The target is isochorismate pyruvate lyase from the Cyanobacteriota/Melainabacteria group.

Target sequence: MTFYRHFTATEWEPKVGYCRALRAENFIYLSGTAPIDEDGNTFAPGDAYAQACRCFEIIRDTLQAMGSGLHQTVRTRMYVTDISQWQAFGKAHQEFFGEHPPVTTMVEVKALIAPDMLIEVEAEAIA

Starting minibinder sequence: DELENAEVELGEEKEEDGKKYAAVWIRGKLKGKESTVQFYVEAKEVESEEDLLRVAEEAAKELGLNYNFTVKQ

Here is the predicted structure of the unmutated complex.
């Protein structure tokens, strides 16, 4: 079985030992996706909805690099720093996945890697 | 989706379970952003530049990517 690993230009992938996504046959696993802008900074600090949308855009692009798309997403896990904002995260999730809803989890975590990150999203797809 | 300016390169070998494997790296741009895919093949499957291009074409088809490879010398 061949494992296709997708990497980006980040220095952290080789330093920590992870890839952006891994595809084996039709199964696709994505690393946690943070809401980063083009410069690697947190996108839209303080805006839960905008940050979630940014994560889902990056996930869409990652799935396309693996020969898939959002419609083939089977699971999402949303790790958030303020669960009281669940409606904003949920609105973004519905807009991106509502026509093909995956199974999902949303949980509050103590912290993400940057203090202005409100959400990180883990995803799985079957092509 | 189309992987632009795709280059395929043979990488490091490794041994697992008595077999030798070679890393294959495909590097290009997807929607203007750098995109890299890596996988392993048995080393005997890539003994020539023609072999390397063939395994890259097979990977692209499996990944649903449009194909325009050059081999990095």
């Amino acid at each position: 079985m061949t494992f296709y690993r997708h990497f980006t230009a980040t220095e952290w992938e080789p330093k920590v030992g992870y890839c952006r996504a891994l595809r084996a046959e039709n199964f696709i696993y994505l690393s946690g996706t943070a809401p980063i802008d083009e410069d690697g900074n947190t996108f839209a600090p303080g805006d839960a909805y905008a940050q979630a949308c940014r994560c889902f855009e990056i996930i869409r692009d990652t799935l396309q690099a693996m020969g898939s798309g959002l419609h083939q997403t089977v699971r999402t896990r949303m790790y958030v720093t303020d669960i009281s904002q669940w409606q904003a995260f949920g609105k973004a999730h519905q807009e991106f996945f509502g026509e093909h809803p995956p199974v999902t989890t949303m949980v509050e975590v103590k912290a993400l890697i940057a203090p202005d990150m409100l959400i990180e999203v883990e995803a799985e797809a079957i092509a | 989706d189309e992987l632009e300016n795709a280059e395929v390169e043979l990488g490091e070998e490794k041994e697992e379970d008595g077999k030798k494997y070679a890393a294959v790296w495909i590097r290009g741009k997807l929607k203007g952003k750098e995109s890299t895919v890596q996988f392993y093949v048995e080393a005997k499957e890539v003994e020539s530049e023609e072999d390397l291009l063939r395994v890259a074409e097979e990977a692209a088809k499996e990944l649903g990517l449009n194909y325009n490879f050059t081999v990095k010398q």

All structures and binding outcomes described here are computed predictions, not measurements.

The first mutant, F39→A, changes a residue in the binder's third strand that rests against target T2 and Y4. When it is introduced into the starting design, predicted binding is greatly weakened. A39 reaches only Y4, and neighboring binder V37 loses that tyrosine. The large aromatic ring probably supplies packing that a methyl group cannot. The starting design remains the parent.

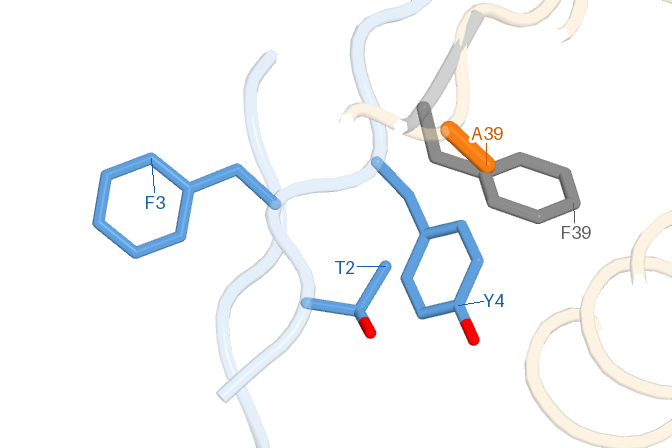
Binder F39→A beside target T2, F3 and Y4, with the old side chain gray, the new one orange and target residues blue. The close-ups each come from a single predicted structure, whose polar contacts are dashed; the text goes by what most predictions agree on, which may be fewer bonds.

L30→M/Q38→E alters a second-strand leucine touching target A65 and a third-strand glutamine that pairs with the backbone of target R5 and lies against F7. With this pair, predicted binding holds steady. Both new residues keep the old contacts, plausibly because each resembles its predecessor in size. Neither is retained.

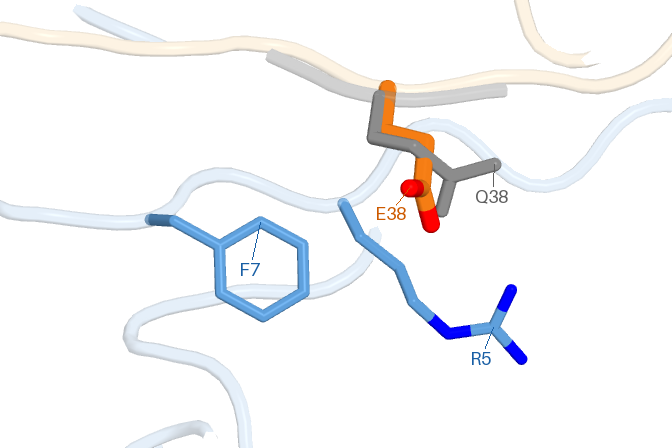
Binder Q38→E with target R5 and F7.

Q38→H/E62→R changes the same glutamine and a binder helix glutamate that touches and hydrogen-bonds to target Y4. Following these substitutions, the modelled complex is less stable. H38 keeps the backbone pairing but leaves target F7, while R62 touches Y4 without the hydrogen bond. Their effects cannot be separated.

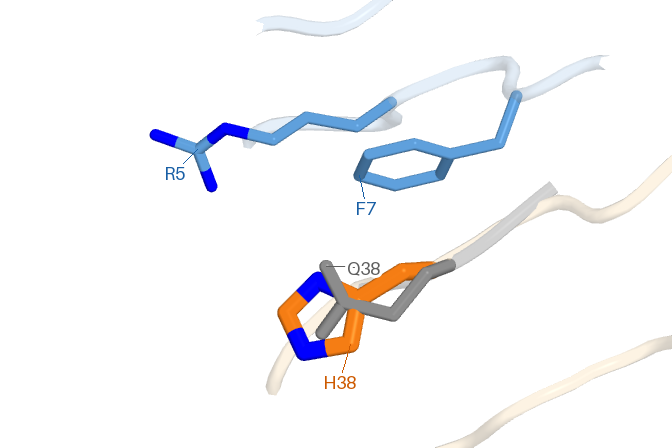
Binder Q38→H with target R5 and F7.

Q38→Y/E62→R revisits those positions, which face target R5, F7 and Y4. When the pair enters the parent, predicted binding is sharply weakened. Y38 lies against both R5 and F7, and R62 again lacks the hydrogen bond. Tyrosine thus appears less suitable than histidine at 38, although its contacts do not show why.

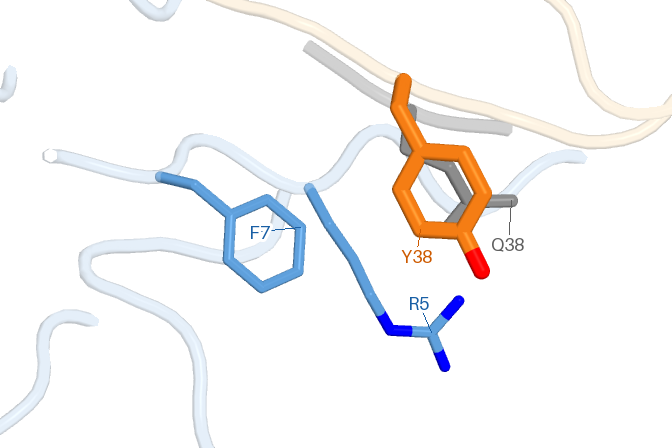
Binder Q38→Y with target R5 and F7.

V37→I lengthens a third-strand side chain that touches target Y4. With this substitution, predicted binding improves. I37 reaches target H6 as well as Y4, and its extra carbon probably fills the space beside these rings while preserving the β-branching that suits a strand. This mutant becomes the parent.

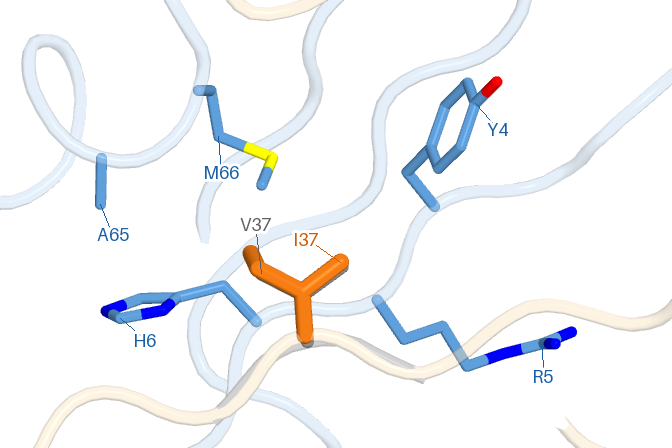
Binder V37→I with target Y4, R5, H6, A65 and M66.

I37→V/A59→G reverses that change and removes a helix methyl group resting on target Y4. Following these substitutions, the complex is predicted to be less stable. V37 loses target H6, G59 only grazes Y4, and binder S35 no longer hydrogen-bonds to H6. The reversion alone could explain the decline, so the cost of glycine is uncertain.

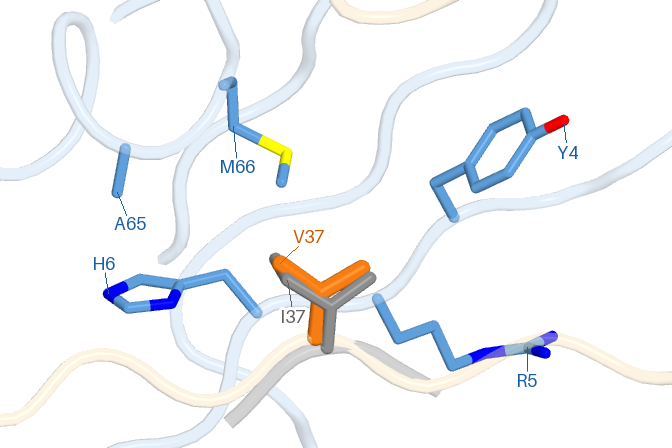
Binder I37→V with target Y4, R5, H6, A65 and M66.

L30→F replaces a leucine that, in this parent, touches target Q64 and A65. When it is introduced, predicted binding is essentially unchanged. F30 meets the same residues, suggesting that this helix surface accepts either hydrophobic shape. The parent keeps leucine.

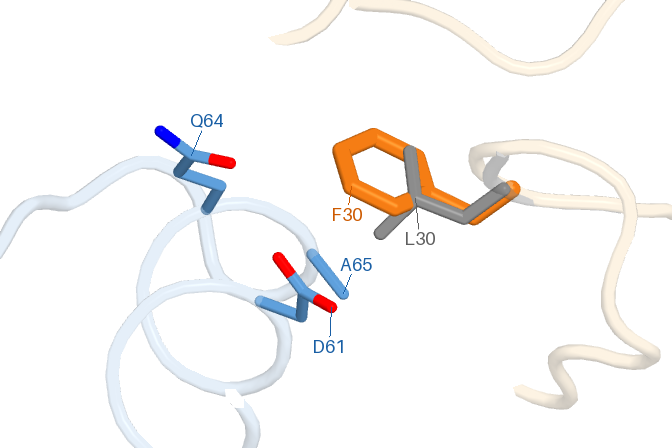
Binder L30→F with target D61, Q64 and A65.

K33→N/A59→Y changes a third-strand lysine, salt-bridged to target E38 but close to the like-charged R54, and the alanine facing target Y4. With both substitutions, predicted binding weakens. N33 touches target D61 instead, Y59 stays against Y4, and binder S35 and L63 lose hydrogen bonds to target H6 and G67. The missing salt bridge or the added bulk could be responsible.

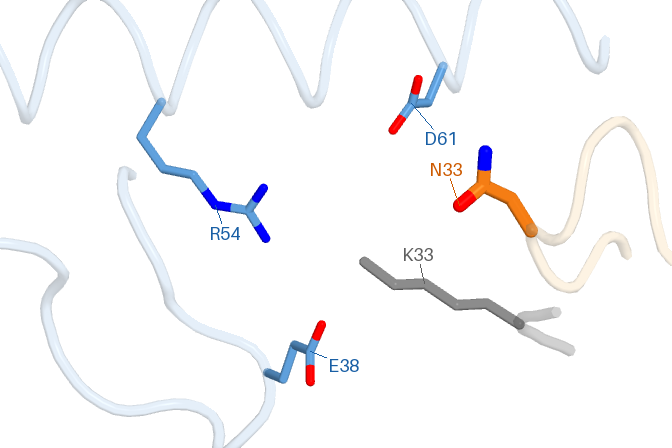
Binder K33→N with target E38, R54 and D61.

F39→I/L63→R replaces the ring against target T2 and Y4, along with a helix leucine that touches target Y4 and M66 and forms a backbone hydrogen bond with G67. Following these changes, the modelled complex is far less stable. Its geometry is too uncertain to assign contacts. Losing the ring and placing a charge in a hydrophobic patch are both plausible causes.

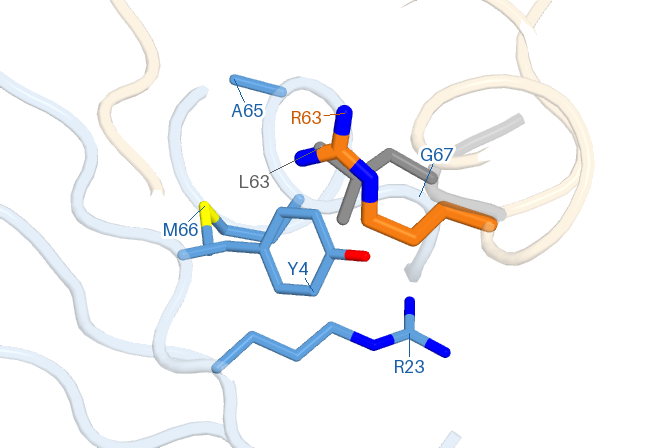
Binder L63→R with target Y4, R23, A65, M66 and G67.

A59→I alone enlarges the small helix residue against target Y4. When it enters the parent, predicted binding is weakened. I59 still touches Y4, but binder E62 and L63 both lose their hold on it. The branched side chain probably crowds these neighbors away from the ring.

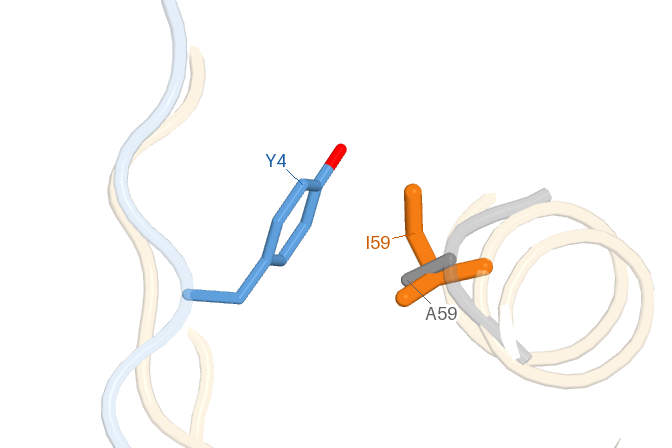
Binder A59→I with target Y4.

L30→G/Q38→Y removes the side chain against target Q64 and A65 and replaces the glutamine beside target R5 and F7. With this pair, predicted binding weakens markedly. G30 has no lasting contact with the target, Y38 lies against R5 and F7, and binder S35 and L63 lose their hydrogen bonds. Lost packing at 30 may contribute, but Y38 has already accompanied a large decline.

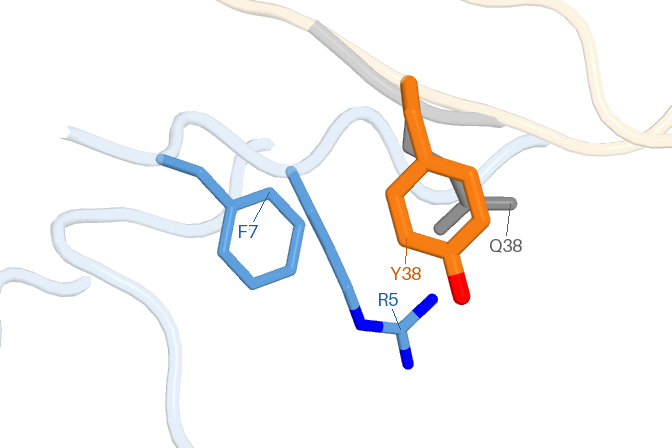
Binder Q38→Y with target R5 and F7.

E62→K/L65→R changes the glutamate hydrogen-bonded to target Y4 and a binder loop leucine touching target A65. Following these substitutions, the complex is predicted to be more stable. K62 lies along target Y4 and R23, and its backbone hydrogen-bonds to R23, while R65 hydrogen-bonds to the backbone of target A65. These contacts may outweigh the lost Y4 hydrogen bond and the repulsion between K62 and R23. Neither substitution is isolated, and both pass into the new parent.

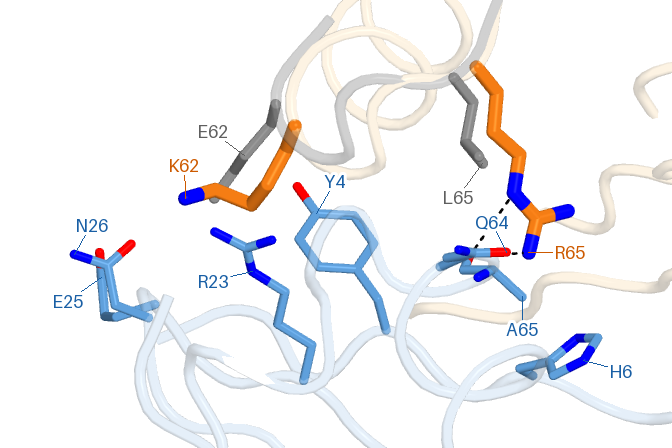
Binder E62→K/L65→R with target Y4, H6, R23, E25, N26, Q64 and A65.

Q38→Y/F39→H alters adjacent strand residues, the first facing target R5 and F7 and the second T2 and Y4. When they are introduced, predicted binding is greatly weakened. Both keep their partners, although binder W25 loses target F7. The contacts explain little, but Y38 may displace W25, and histidine is a more polar partner for Y4 than phenylalanine.

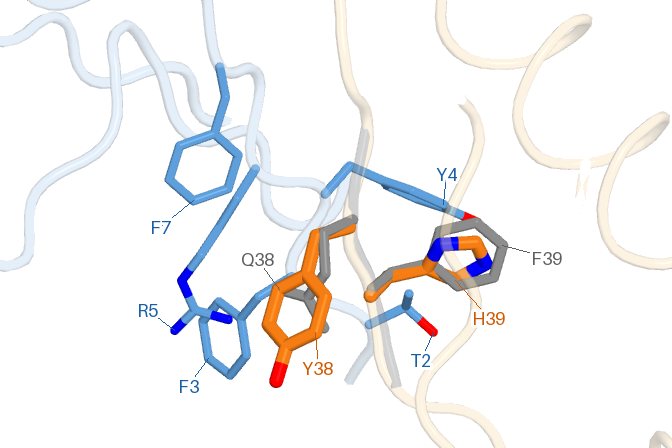
Binder Q38→Y/F39→H with target T2, F3, Y4, R5 and F7.

L30→F/E47→K changes the leucine, now touching only target A65, and a binder loop glutamate with no persistent target contact. With these substitutions, predicted binding improves. F30 covers both Q64 and A65, while K47 remains out of contact. L30→F made no clear difference in an earlier parent, so the gain could reflect its new context, the charge reversal at 47, or both. This mutant becomes the parent.

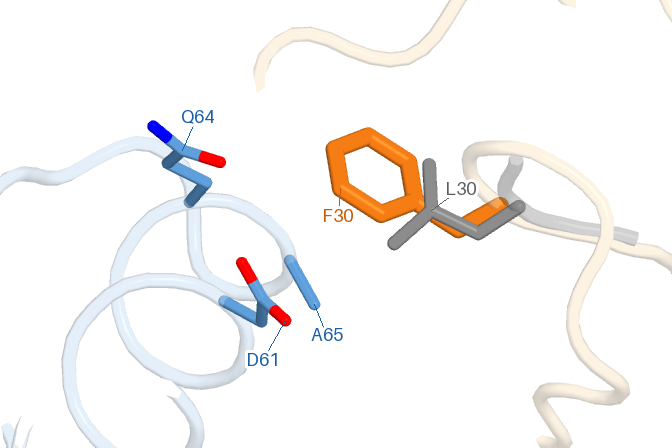
Binder L30→F with target D61, Q64 and A65.

F30→M/T36→M replaces that ring and a third-strand threonine paired with the backbone of target F7. Following these changes, the modelled complex is less stable. M30 keeps target Q64 and A65, and M36 adds contact with F7 and T8, but binder K62 loses a hydrogen bond to the backbone of target E25. One possible cause is that methionine favors a strand less than threonine does.

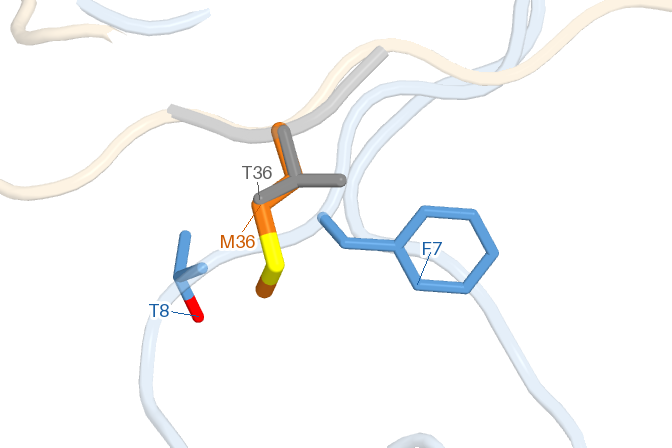
Binder T36→M with target F7 and T8.

I37→Y/F39→E changes the two hydrophobic strand residues against target Y4, which also touch H6 and T2, respectively. When the pair enters the parent, predicted binding is weakened. Y37 leaves Y4 for target H6 and A65, hydrogen-bonding to the latter's backbone, while E39 stays beside T2 and Y4. Reduced hydrophobic cover of Y4 is a likely cause.

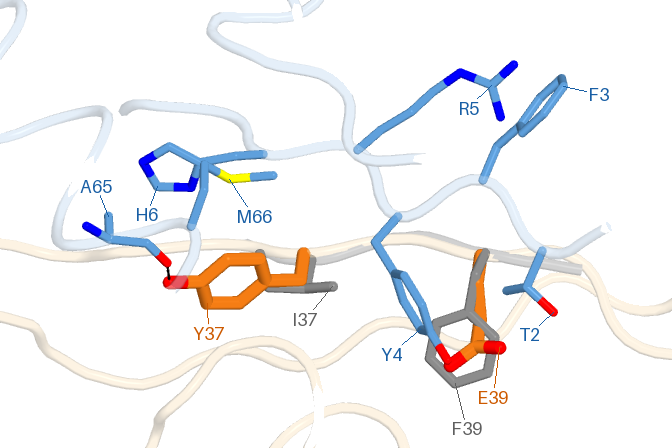
Binder I37→Y/F39→E with target T2, F3, Y4, R5, H6, A65 and M66.

I37→V/L63→N shortens the residue against target Y4 and H6 and replaces the leucine now contacting target M66 and the G67 backbone. With these substitutions, predicted binding weakens. V37 keeps both partners. N63 retains the G67 bond but leaves M66, touching Y4 and hydrogen-bonding to H6, as binder S35 loses its own H6 bond. A polar residue may suit this patch poorly, although valine is already disfavored at 37.

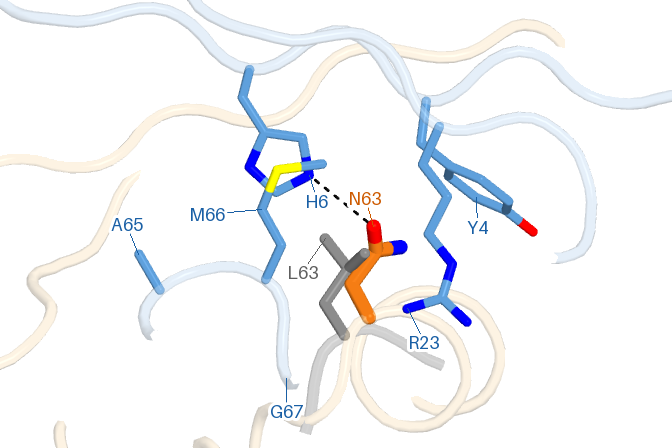
Binder L63→N with target Y4, H6, R23, A65, M66 and G67.

S35→Q extends a third-strand serine that hydrogen-bonds to target H6. Following this substitution, the complex is predicted to be less stable. Q35 keeps the bond and also leans against H6, but the backbone of binder K62 loses its bond to target R23. The longer side chain may shift how the binder sits.

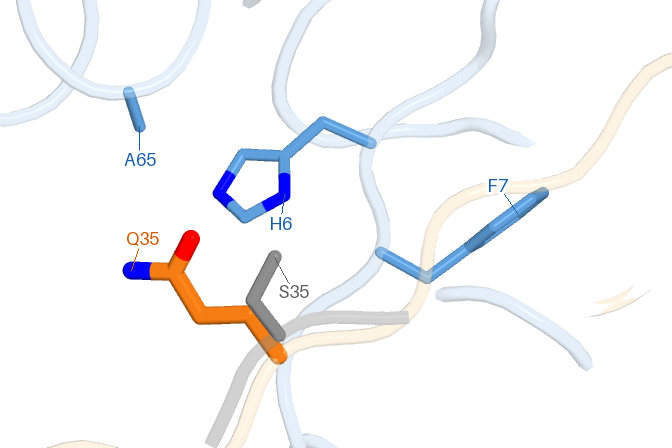
Binder S35→Q with target H6, F7 and A65.

S35→H places a ring at the same position beside target H6. When it is introduced, predicted binding is weakened. H35 touches target H6 and A65 without the hydrogen bond, and binder K62 loses its bonds to target R23 and E25. Together with Q35, this suggests that the site favors a small side chain.

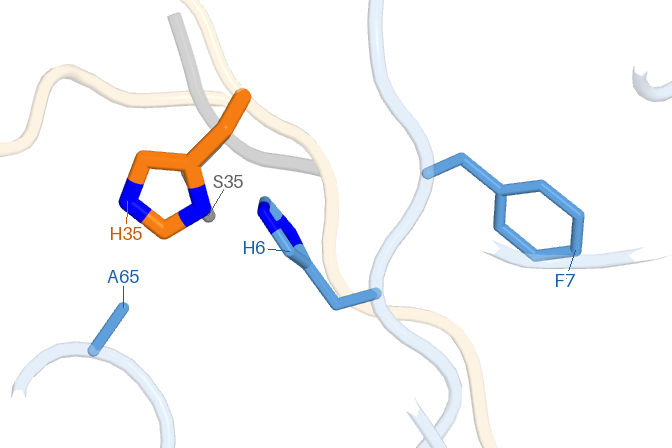
Binder S35→H with target H6, F7 and A65.

The best design carries L30→F/V37→I/E47→K/E62→K/L65→R. It has a confidently modelled interface and is predicted to bind far better than the starting design.

Final sequence: DELENAEVELGEEKEEDGKKYAAVWIRGKFKGKESTIQFYVEAKEVKSEEDLLRVAEEAAKKLGRNYNFTVKQ

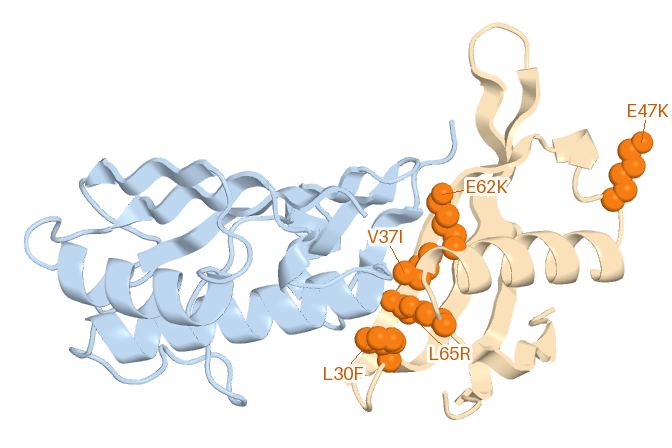
The final complex, with the target pale blue, the binder pale orange and side chains that differ from the start as orange spheres.

The predictions favor a binder that pairs with the target's R5–F7 strand through the backbone of positions 36 and 38, and surrounds target Y4 with closely fitted side chains. At binder position 37 they favor isoleucine, at 39 phenylalanine and at 59 alanine. A small serine at 35 suits target H6, while binder W25 and Q38 lie against target F7.

Nearby, the models favor phenylalanine or leucine at 30 against target Q64 and A65, and leucine at 63 against target M66. Binder K62, reaching target Y4, R23 and E25, and R65, bonded to the target A65 backbone, are supported only as a pair. K47 is supported only together with F30.

The predictions argue against alanine at 39 and against added bulk at 35 or 59. Tyrosine at 38 and polar replacements at 39 or 63 also appear unfavorable, although these are seen only in double mutants. Added contacts do not by themselves improve predicted binding, especially when neighboring residues lose theirs.